# Side-chain swaps in a nanobody against a DUF4325 protein

The starting design was a 118-residue nanobody (VHH) with no well-defined position on its target, a DUF4325 domain-containing protein from Bacteroidota. All structures and binding changes were predicted computationally, and none was checked by measurement.

Target sequence: MDKIIVKVKDFTEYPDARYIEHDSSSGEEFYYNYVKPNFERAINENKQLVVDLDDTAGYASSFLDEAFGNLVYDFSFDIIKLRLQIISNQEPDWIKLILDDIIYIWKEKKEKGLPRKEI

Starting nanobody: QVQLVESGGGLVQAGGSLRLSCAASGSTFSDYDMGWYRQAPGKQRDFLAVIITSGSTAYADSVKGRFTISRDNAKNTAYLQMNSLKVEDTAVYYCAADRLGSPGGEYWGQGTQVTVSS

Co-folded model of the target and the binder:
């Protein structure tokens, strides 16, 4: 299956903020400007989206949470599992955080009928 | 609500060690991922380390092998053990608490100064 590759380092070397209002290099901006549109393209073109985490100054969990958890509100869980791939050779634990924790926590949140953002 | 208070900062010679503590009060500490950051004057805040609720850890490349994050849920405290300190480690060090899936749950401490002399 062909791939669309997005590298976090091309967006920021310092992925440490959750929201745009905290820092322009935020997980929120990365989701809406990079992850979401490329995931839509991957679905439409029958490809996988690959997000490469290597070669940054590390990650705040809040950046990763916002950048990837939002997928659950915009796409079906099964399509996310099928079409999202994470590369993190320097720190494999980021892959587990995203795929084993974040998307499942957001799935449970959505199933409870909770809004994407707390009001 | 979570309140975080950092301690353990101070003046240390290059090559030395410090252990920072981040004491939490308020909400259930075990539900939060804990992170350490630093900021030198006029610079961006740097991510250093995170320990998630399962106990798994991750580090910035600049501190791998020198810094170790840990947590003690019984004491509601996270720690940063800093070894082999360099002058460029001089900064204000902050701890942060974040709960996955709960975007409004990010909390920060006031910071503690670490100064590394040559």
């Amino acid at each position: 299956m062909d791939k669309i590759i997005v590298k976090v380092k091309d967006f920021t070397e310092y992925p440490d903020a959750r929201y745009i209002e905290h820092d322009s290099s935020s997980g929120e901006e990365f989701y809406y400007n990079y992850v979401k549109p490329n995931f839509e393209r991957a679905i439409n073109e029958n490809k996988q989206l690959v997000v490469d985490l290597d070669d940054t100054a590390g990650y705040a969990s809040s950046f990763l949470d916002e950048a990837f958890g939002n997928l659950v509100y915009d796409f079906s869980f099964d399509i996310i599992k099928l079409r999202l791939q994470i590369i993190s050779n320097q720190e494999p634990d980021w892959i587990k955080l995203i795929l084993d924790d974040i998307i499942y926590i957001w799935k449970e949140k959505k199933e409870k009928g909770l809004p994407r953002k707390e009001i | 609500q979570v309140q975080l208070v950092e301690s353990g900062g101070g003046l240390v010679q290059a090559g030395g060690s410090l252990r920072l503590s981040c004491a939490a009060s308020g909400s259930t500490f075990s539900d939060y991922d804990m992170g350490w950051y630093r900021q030198a004057p006029g610079k961006q805040r740097d991510f250093l380390a995170v320990i998630i609720t399962s106990g798994s850890t991750a580090y910035a490349d600049s501190v791998k092998g020198r810094f170790t994050i840990s947590r003690d849920n019984a004491k509601n405290t996270a720690y940063l053990q800093m070894n082999s300190l360099k002058v460029e480690d001089t900064a204000v060090y902050y701890c942060a608490a974040d709960r996955l899936g709960s975007p409004g749950g990010e909390y920060w401490g006031q910071g503690t100064q670490v100064t590394v002399s040559s």

Residues were numbered sequentially along each chain, not by an antibody scheme. Every swap was made in the nanobody, and each trial was built on and compared with the best design so far, called the reference.

## The CDR3 loop

In trial 1, G104H was expected to weaken binding. It put a bulky imidazole ring at a flexible glycine in CDR3, the third binding loop. Neither version had a reliable placement on the target, so contacts could not explain the loss.

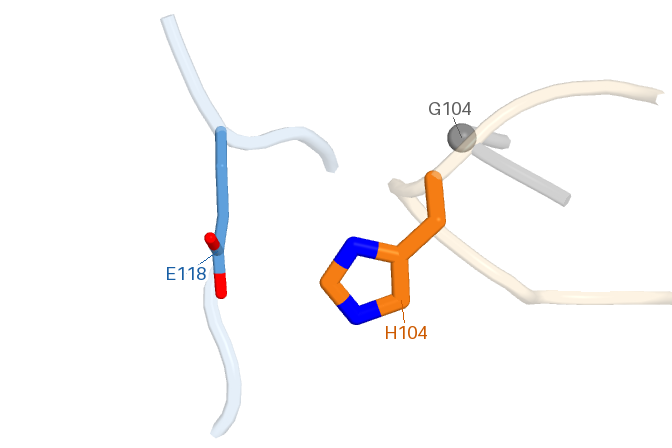
G104H near target E118, with the old side chain in gray, the new one in orange and target residues in blue. Throughout, dashed lines are the polar contacts of just the one model drawn; the description keeps to bonds found in a majority of the models.

The G101S variant of trial 2 showed reduced binding in the prediction. Serine added a small polar side chain to CDR3 and removed some backbone freedom. The nanobody still lacked a settled pose, leaving the cause open.

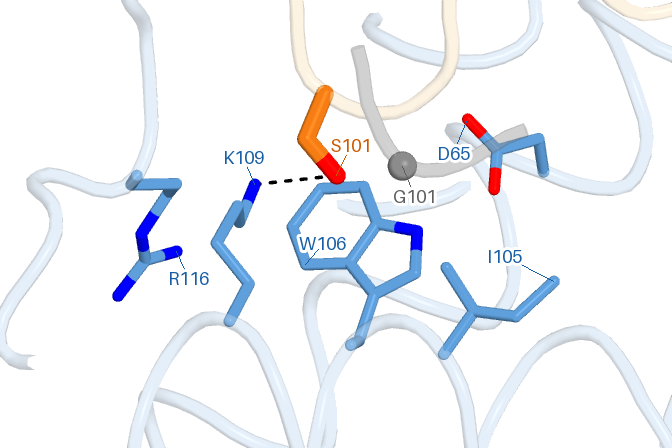
G101S with target D65, I105, W106, K109 and R116.

With G101R+S102R in trial 3, predicted binding appeared diminished. Two long, positively charged side chains replaced small neighbours in CDR3, and no dependable pose emerged. Their effects could not be separated, and the starting design remained the reference.

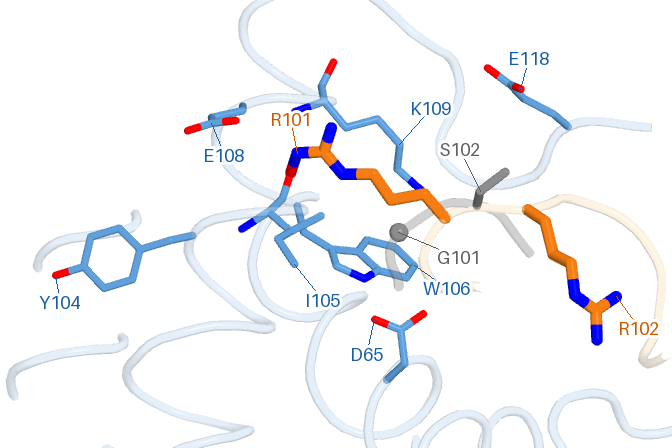
G101R+S102R among target residues including D65, W106, E108, K109 and E118.

## CDR1 and the neighbouring loops

In trial 4, D33T was expected to improve binding. The nanobody now took up a defined pose, with T33 in CDR1 resting against target S61. Threonine removed a negative charge and offered a methyl group for packing. Either might have helped beside a target helix that also carried the acidic D65. The D33T design became the reference.

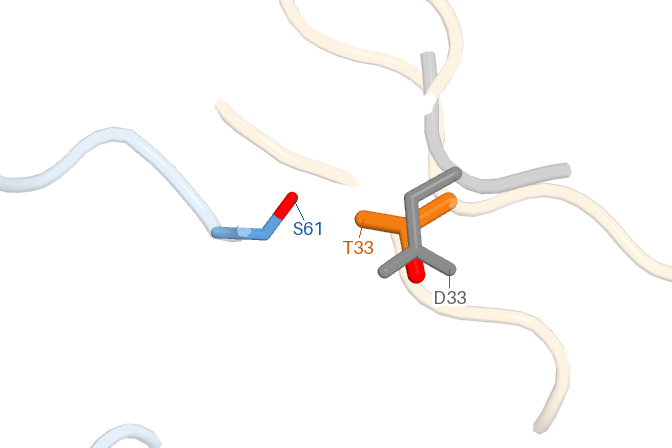
D33T beside target S61.

The G101H+P103Q variant of trial 5 showed greatly reduced binding in the model. In the reference, the G101 backbone hydrogen-bonded to target D65 and K109, while P103 lay against target K117 and E118. The variant lost its defined pose. Histidine might have crowded the close backbone approach, or losing proline might have loosened the loop.

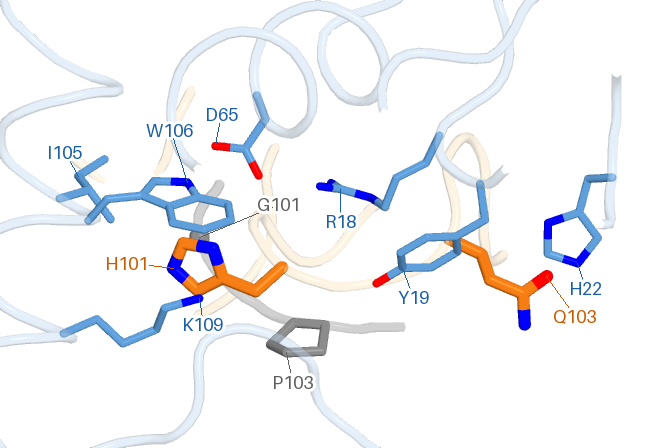
G101H+P103Q with target residues including R18, Y19, D65, W106 and K109.

With I52R+G101H in trial 6, modelled binding appeared sharply diminished. I52 in CDR2 had made a hydrophobic contact with target L97, a poor partner for a charged arginine, and histidine again altered the residue whose backbone bonded to target D65 and K109. No reliable pose remained. G101H was common to this loss and the previous one, but was not tested alone.

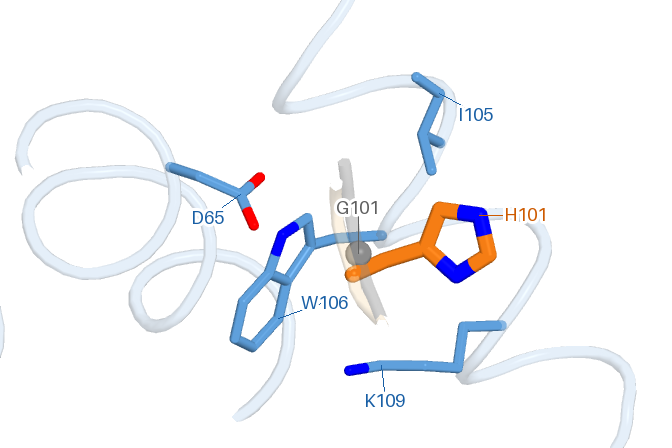
G101H with target D65, I105, W106 and K109.

In trial 7, R99G+G104D was expected to weaken binding severely. R99 had only grazed target R18, and G104 had only brushed target Y19, yet the variant could no longer be placed with confidence. Such faint contacts explained little, so a change in CDR3 shape or charge was a possible cause.

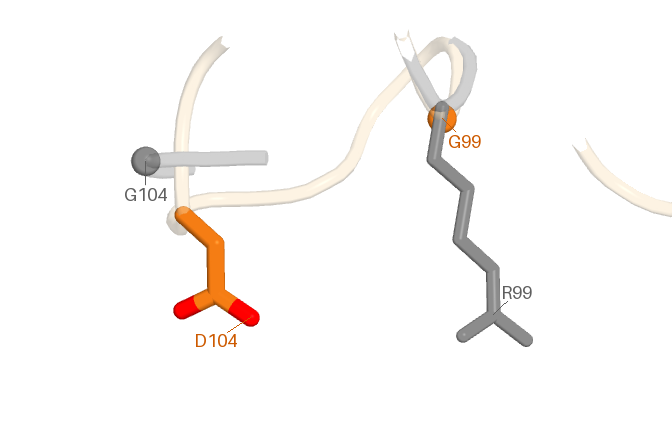
R99G+G104D, with no target residue near enough to draw.

The S56T+G101A variant of trial 8 showed improved predicted binding. S56 in CDR2 had made no consistent contact, whereas T56 leaned on target D93. A101 kept the backbone hydrogen bonds to target D65 and K109 and added packing against target I105 and W106, although nanobody P103 lost contact with target K117.

Each swap added just one methyl group. At position 101, this plausibly reached a hydrophobic surface without disturbing the backbone, where the polar serine and larger residues tried earlier might have fitted less well. Neither swap could be credited alone, and both were carried forward.

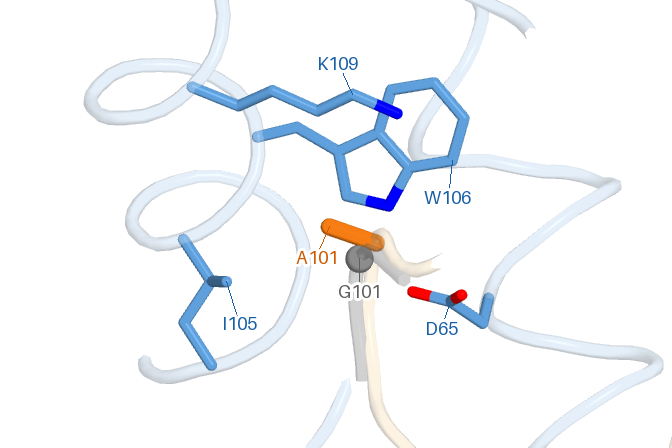
G101A with target D65, I105, W106 and K109.

With D98L in trial 9, computed binding appeared greatly diminished. D98 in CDR3 had formed a salt bridge with target R18 and touched target S62, while sitting close to the like-charged target D65. Leucine removed the charge behind both the attraction and the repulsion, and the pose became uncertain. This suggested that the salt bridge was worth more than the repulsion cost.

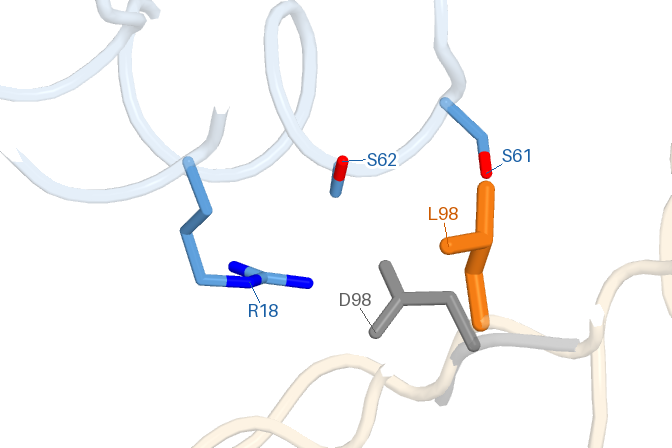
D98L laid onto the earlier design's pose, with target R18, S61 and S62.

## The CDR2 and CDR3 sides of the interface

In trial 10, T53P was expected to improve binding. Neither threonine nor proline made a lasting target contact at this CDR2 position. Elsewhere, nanobody T56 gained packing against target K96 and nanobody Y59 gained a backbone hydrogen bond to target E91, while nanobody D98 lost contact with target S62. Proline restricts backbone rotation, so it might have held CDR2 in a shape that presented nearby residues better. T53P joined the reference.

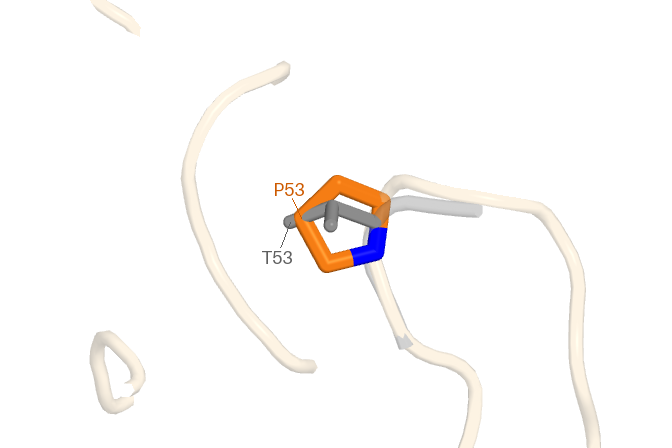
T53P, with no target residue near enough to draw.

The A58G variant of trial 11 showed much weaker predicted binding. A58 had nestled against target E91 and W94, which glycine scarcely reached. Nanobody T56 also shifted from target K96 to D93, and nanobody P103 lost its contact with target R18. The alanine methyl probably supplied useful packing, and glycine might also have made this stretch too flexible.

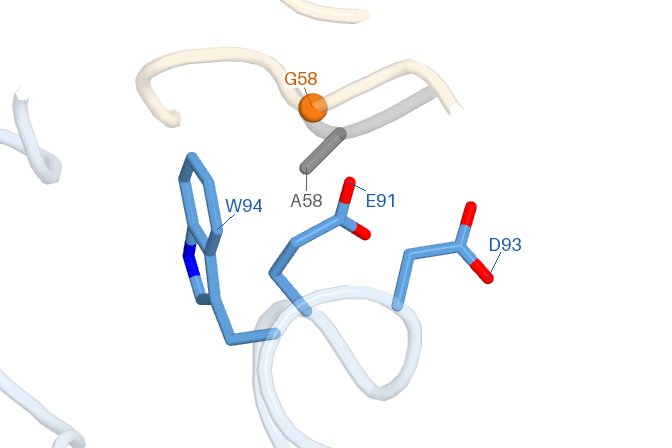
A58G with target E91, D93 and W94.

With P103W in trial 12, modelled binding appeared strongly diminished. Proline had rested on target R18, and the variant had no trustworthy pose. Tryptophan can stack well against arginine, but here its bulk, or the loss of proline's constraint on CDR3, likely outweighed any such benefit.

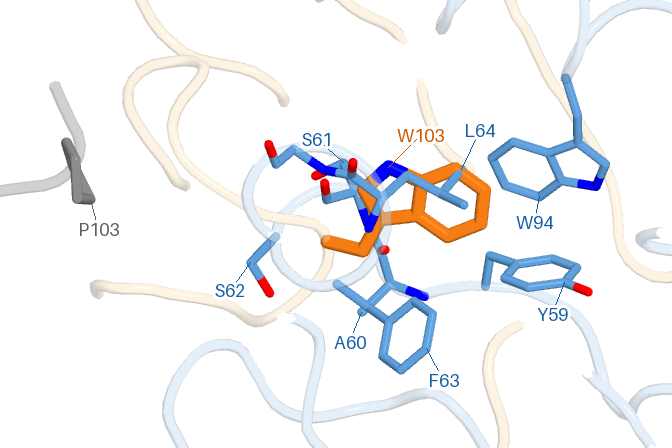
P103W laid onto the earlier design's pose, with target Y59 through D65 and W94.

In trial 13, D98Q was expected to weaken binding greatly. Glutamine kept the position polar, but it was longer and had no charge to pair with target R18. The defined pose vanished as it had with leucine, suggesting that hydrogen-bonding ability could not stand in for the salt bridge.

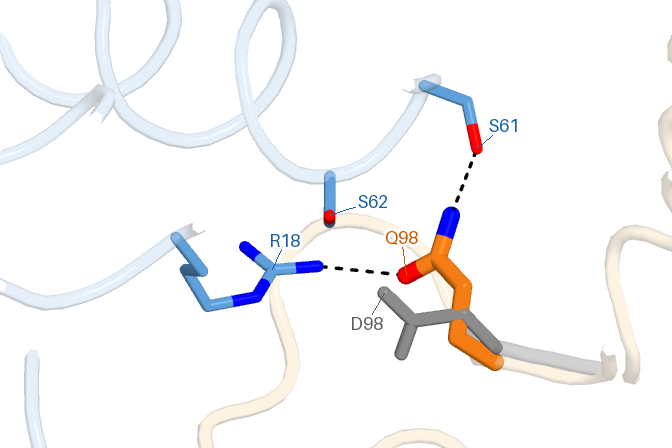
D98Q with target R18, S61 and S62.

The T57S+L100F variant of trial 14 showed far weaker computed binding. Position 57 only skimmed target E91 and D93 before and after. L100 had packed against target D65, I102 and I105, and F100 kept these partners while also reaching target S61 and L97.

However, nanobody S54 lost its hydrogen bond to target D101. Nanobody T56 moved from target K96 to D93, and nanobody P103 moved from target R18 to K117 and E118. The larger ring might have nudged both loops out of place, though T57S could also have contributed. Touching more of the target did not ensure a better prediction.

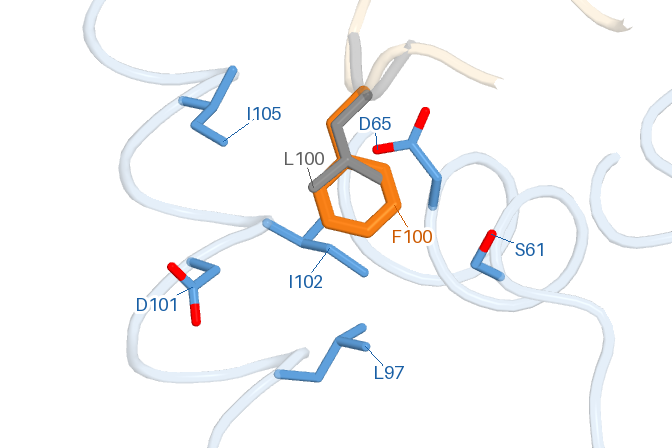
L100F with target S61, D65, L97, D101, I102 and I105.

With V50S in trial 15, predicted binding appeared diminished. The branched, nonpolar valine had sat against target W94, whereas the smaller, polar serine hardly met it. Nanobody S54 again lost its hydrogen bond to target D101, and nanobody T56 traded target K96 for D93. Hydrophobic contact with the tryptophan therefore seemed to help seat the rest of CDR2.

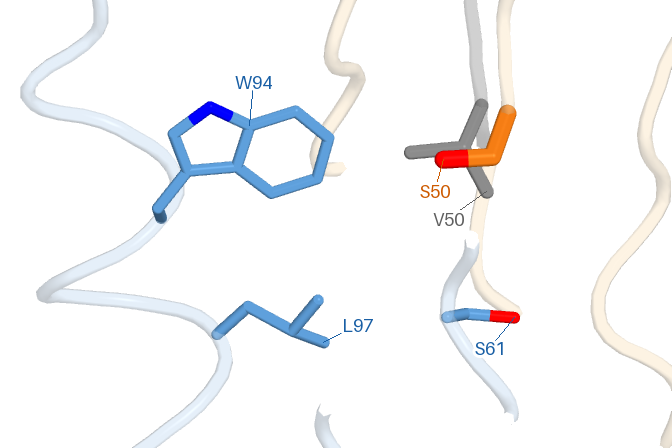
V50S with target S61, W94 and L97.

In trial 16, D98S was expected to weaken binding severely. Serine could not form the salt bridge with target R18, and the nanobody's placement became unreliable. Hydrophobic, amide and small hydroxyl side chains had now all fared alike here, which pointed to the missing negative charge as the common cause.

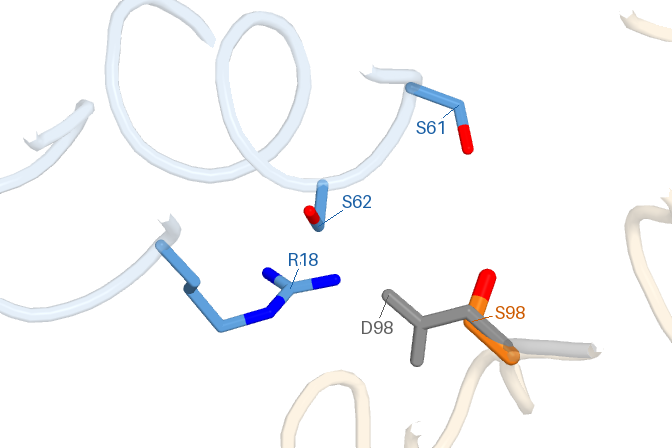
D98S laid onto the earlier design's pose, with target R18, S61 and S62.

The T56F variant of trial 17 showed heavily reduced binding in the model. Threonine had lain against target K96, and with phenylalanine no clear pose was found. A large aromatic ring with no hydroxyl was probably ill suited to a surface lined by the charged target residues D93, K96 and D101.

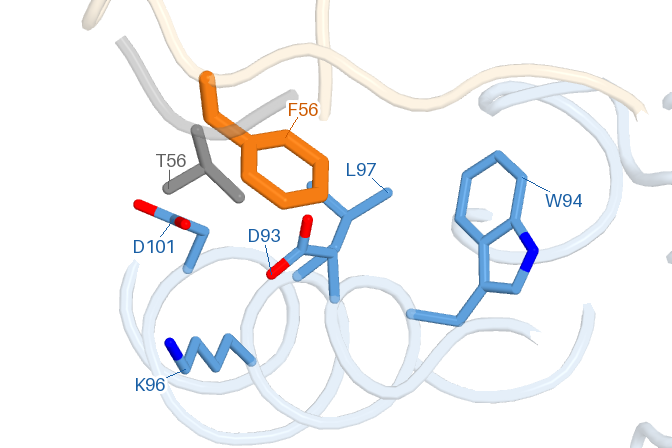
T56F with target D93, W94, K96, L97 and D101.

With G104D alone in trial 18, predicted binding appeared enhanced. Neither glycine nor aspartate held a steady target contact, so any benefit was presumably indirect, through loop shape or overall charge. The result cast suspicion on R99G in trial 7, although the reference had changed in between. G104D was carried forward.

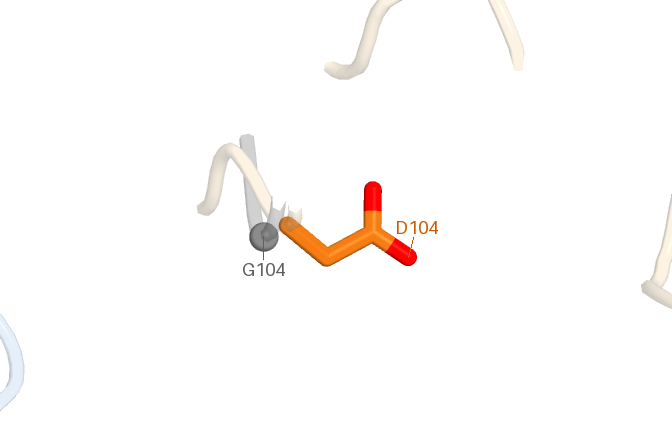
G104D, with no target residue near enough to draw.

In trial 19, A58G, made on this updated reference, was expected to weaken binding. Close packing against target E91 and W94 again dwindled to a glancing touch, and a new contact between nanobody F47 and target A60 did not make up for it. The loss was smaller than in trial 11, but both comparisons favored alanine, which stayed.

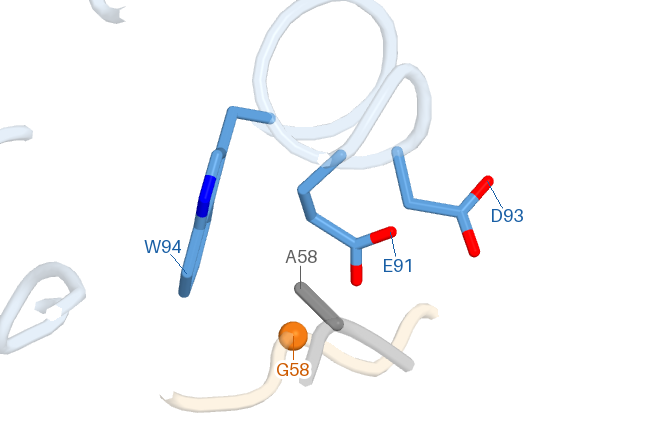
A58G with target E91, D93 and W94.

## The whole interface

The best design was the reference from trial 18, carrying D33T+T53P+S56T+G101A+G104D. It was predicted to bind far better than the starting design, and its interface was modelled with confidence.

Final nanobody: QVQLVESGGGLVQAGGSLRLSCAASGSTFSDYTMGWYRQAPGKQRDFLAVIIPSGTTAYADSVKGRFTISRDNAKNTAYLQMNSLKVEDTAVYYCAADRLASPDGEYWGQGTQVTVSS

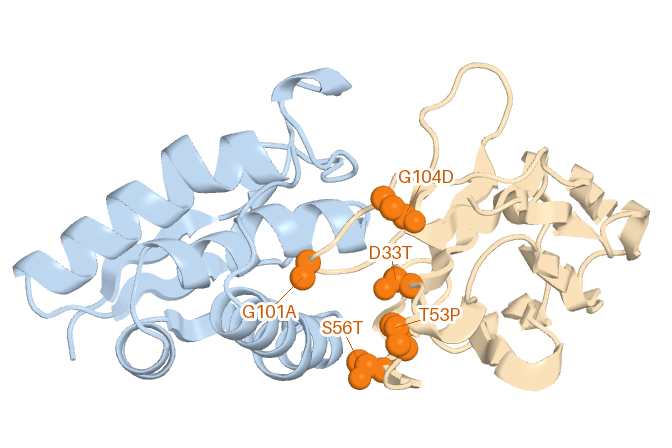
The whole final complex, with the target in pale blue, the nanobody in pale orange and side chains that differ from the start as orange spheres.

Around target W94 and L97, the predictions favored nonpolar side chains. Nanobody F47, V50 and A58 gathered against target W94, and nanobody I52 met target L97 and D101. Small hydroxyl residues suited the adjoining polar surface, where nanobody S54 and T56 both hydrogen-bonded to target D101 in the final model.

Several positions that were never varied extended this face. Nanobody Y59 made a backbone hydrogen bond to target E91, and framework K64 formed a salt bridge with target E91 and a hydrogen bond to the backbone of target Q90. Framework Q44 lay against target Y14, and framework F47 also covered target G58 and Y59.

In CDR3, the predictions favored leucine at 100 against target D65, I102 and I105, and proline at 103 against target R18. Alanine at 101 combined packing on target I105 and W106 with backbone hydrogen bonds to target D65 and K109. Aspartate at 98 was preferred to every replacement tried, although its earlier salt bridge with target R18 was not among the final model's contacts. Nanobody T33, P53 and D104 were also absent from those contacts, yet each had improved predicted binding as a single swap.

The predictions disfavored neutralizing nanobody D98, trimming V50 or A58, and placing large aromatic rings at 56 or 103. Paired swaps suggested, less firmly, avoiding arginine at 52, glycine at 99 and extra bulk at 100 or 101. Overall, they favored compact hydrophobic side chains against the target's helices, with small polar or oppositely charged partners for its charged residues.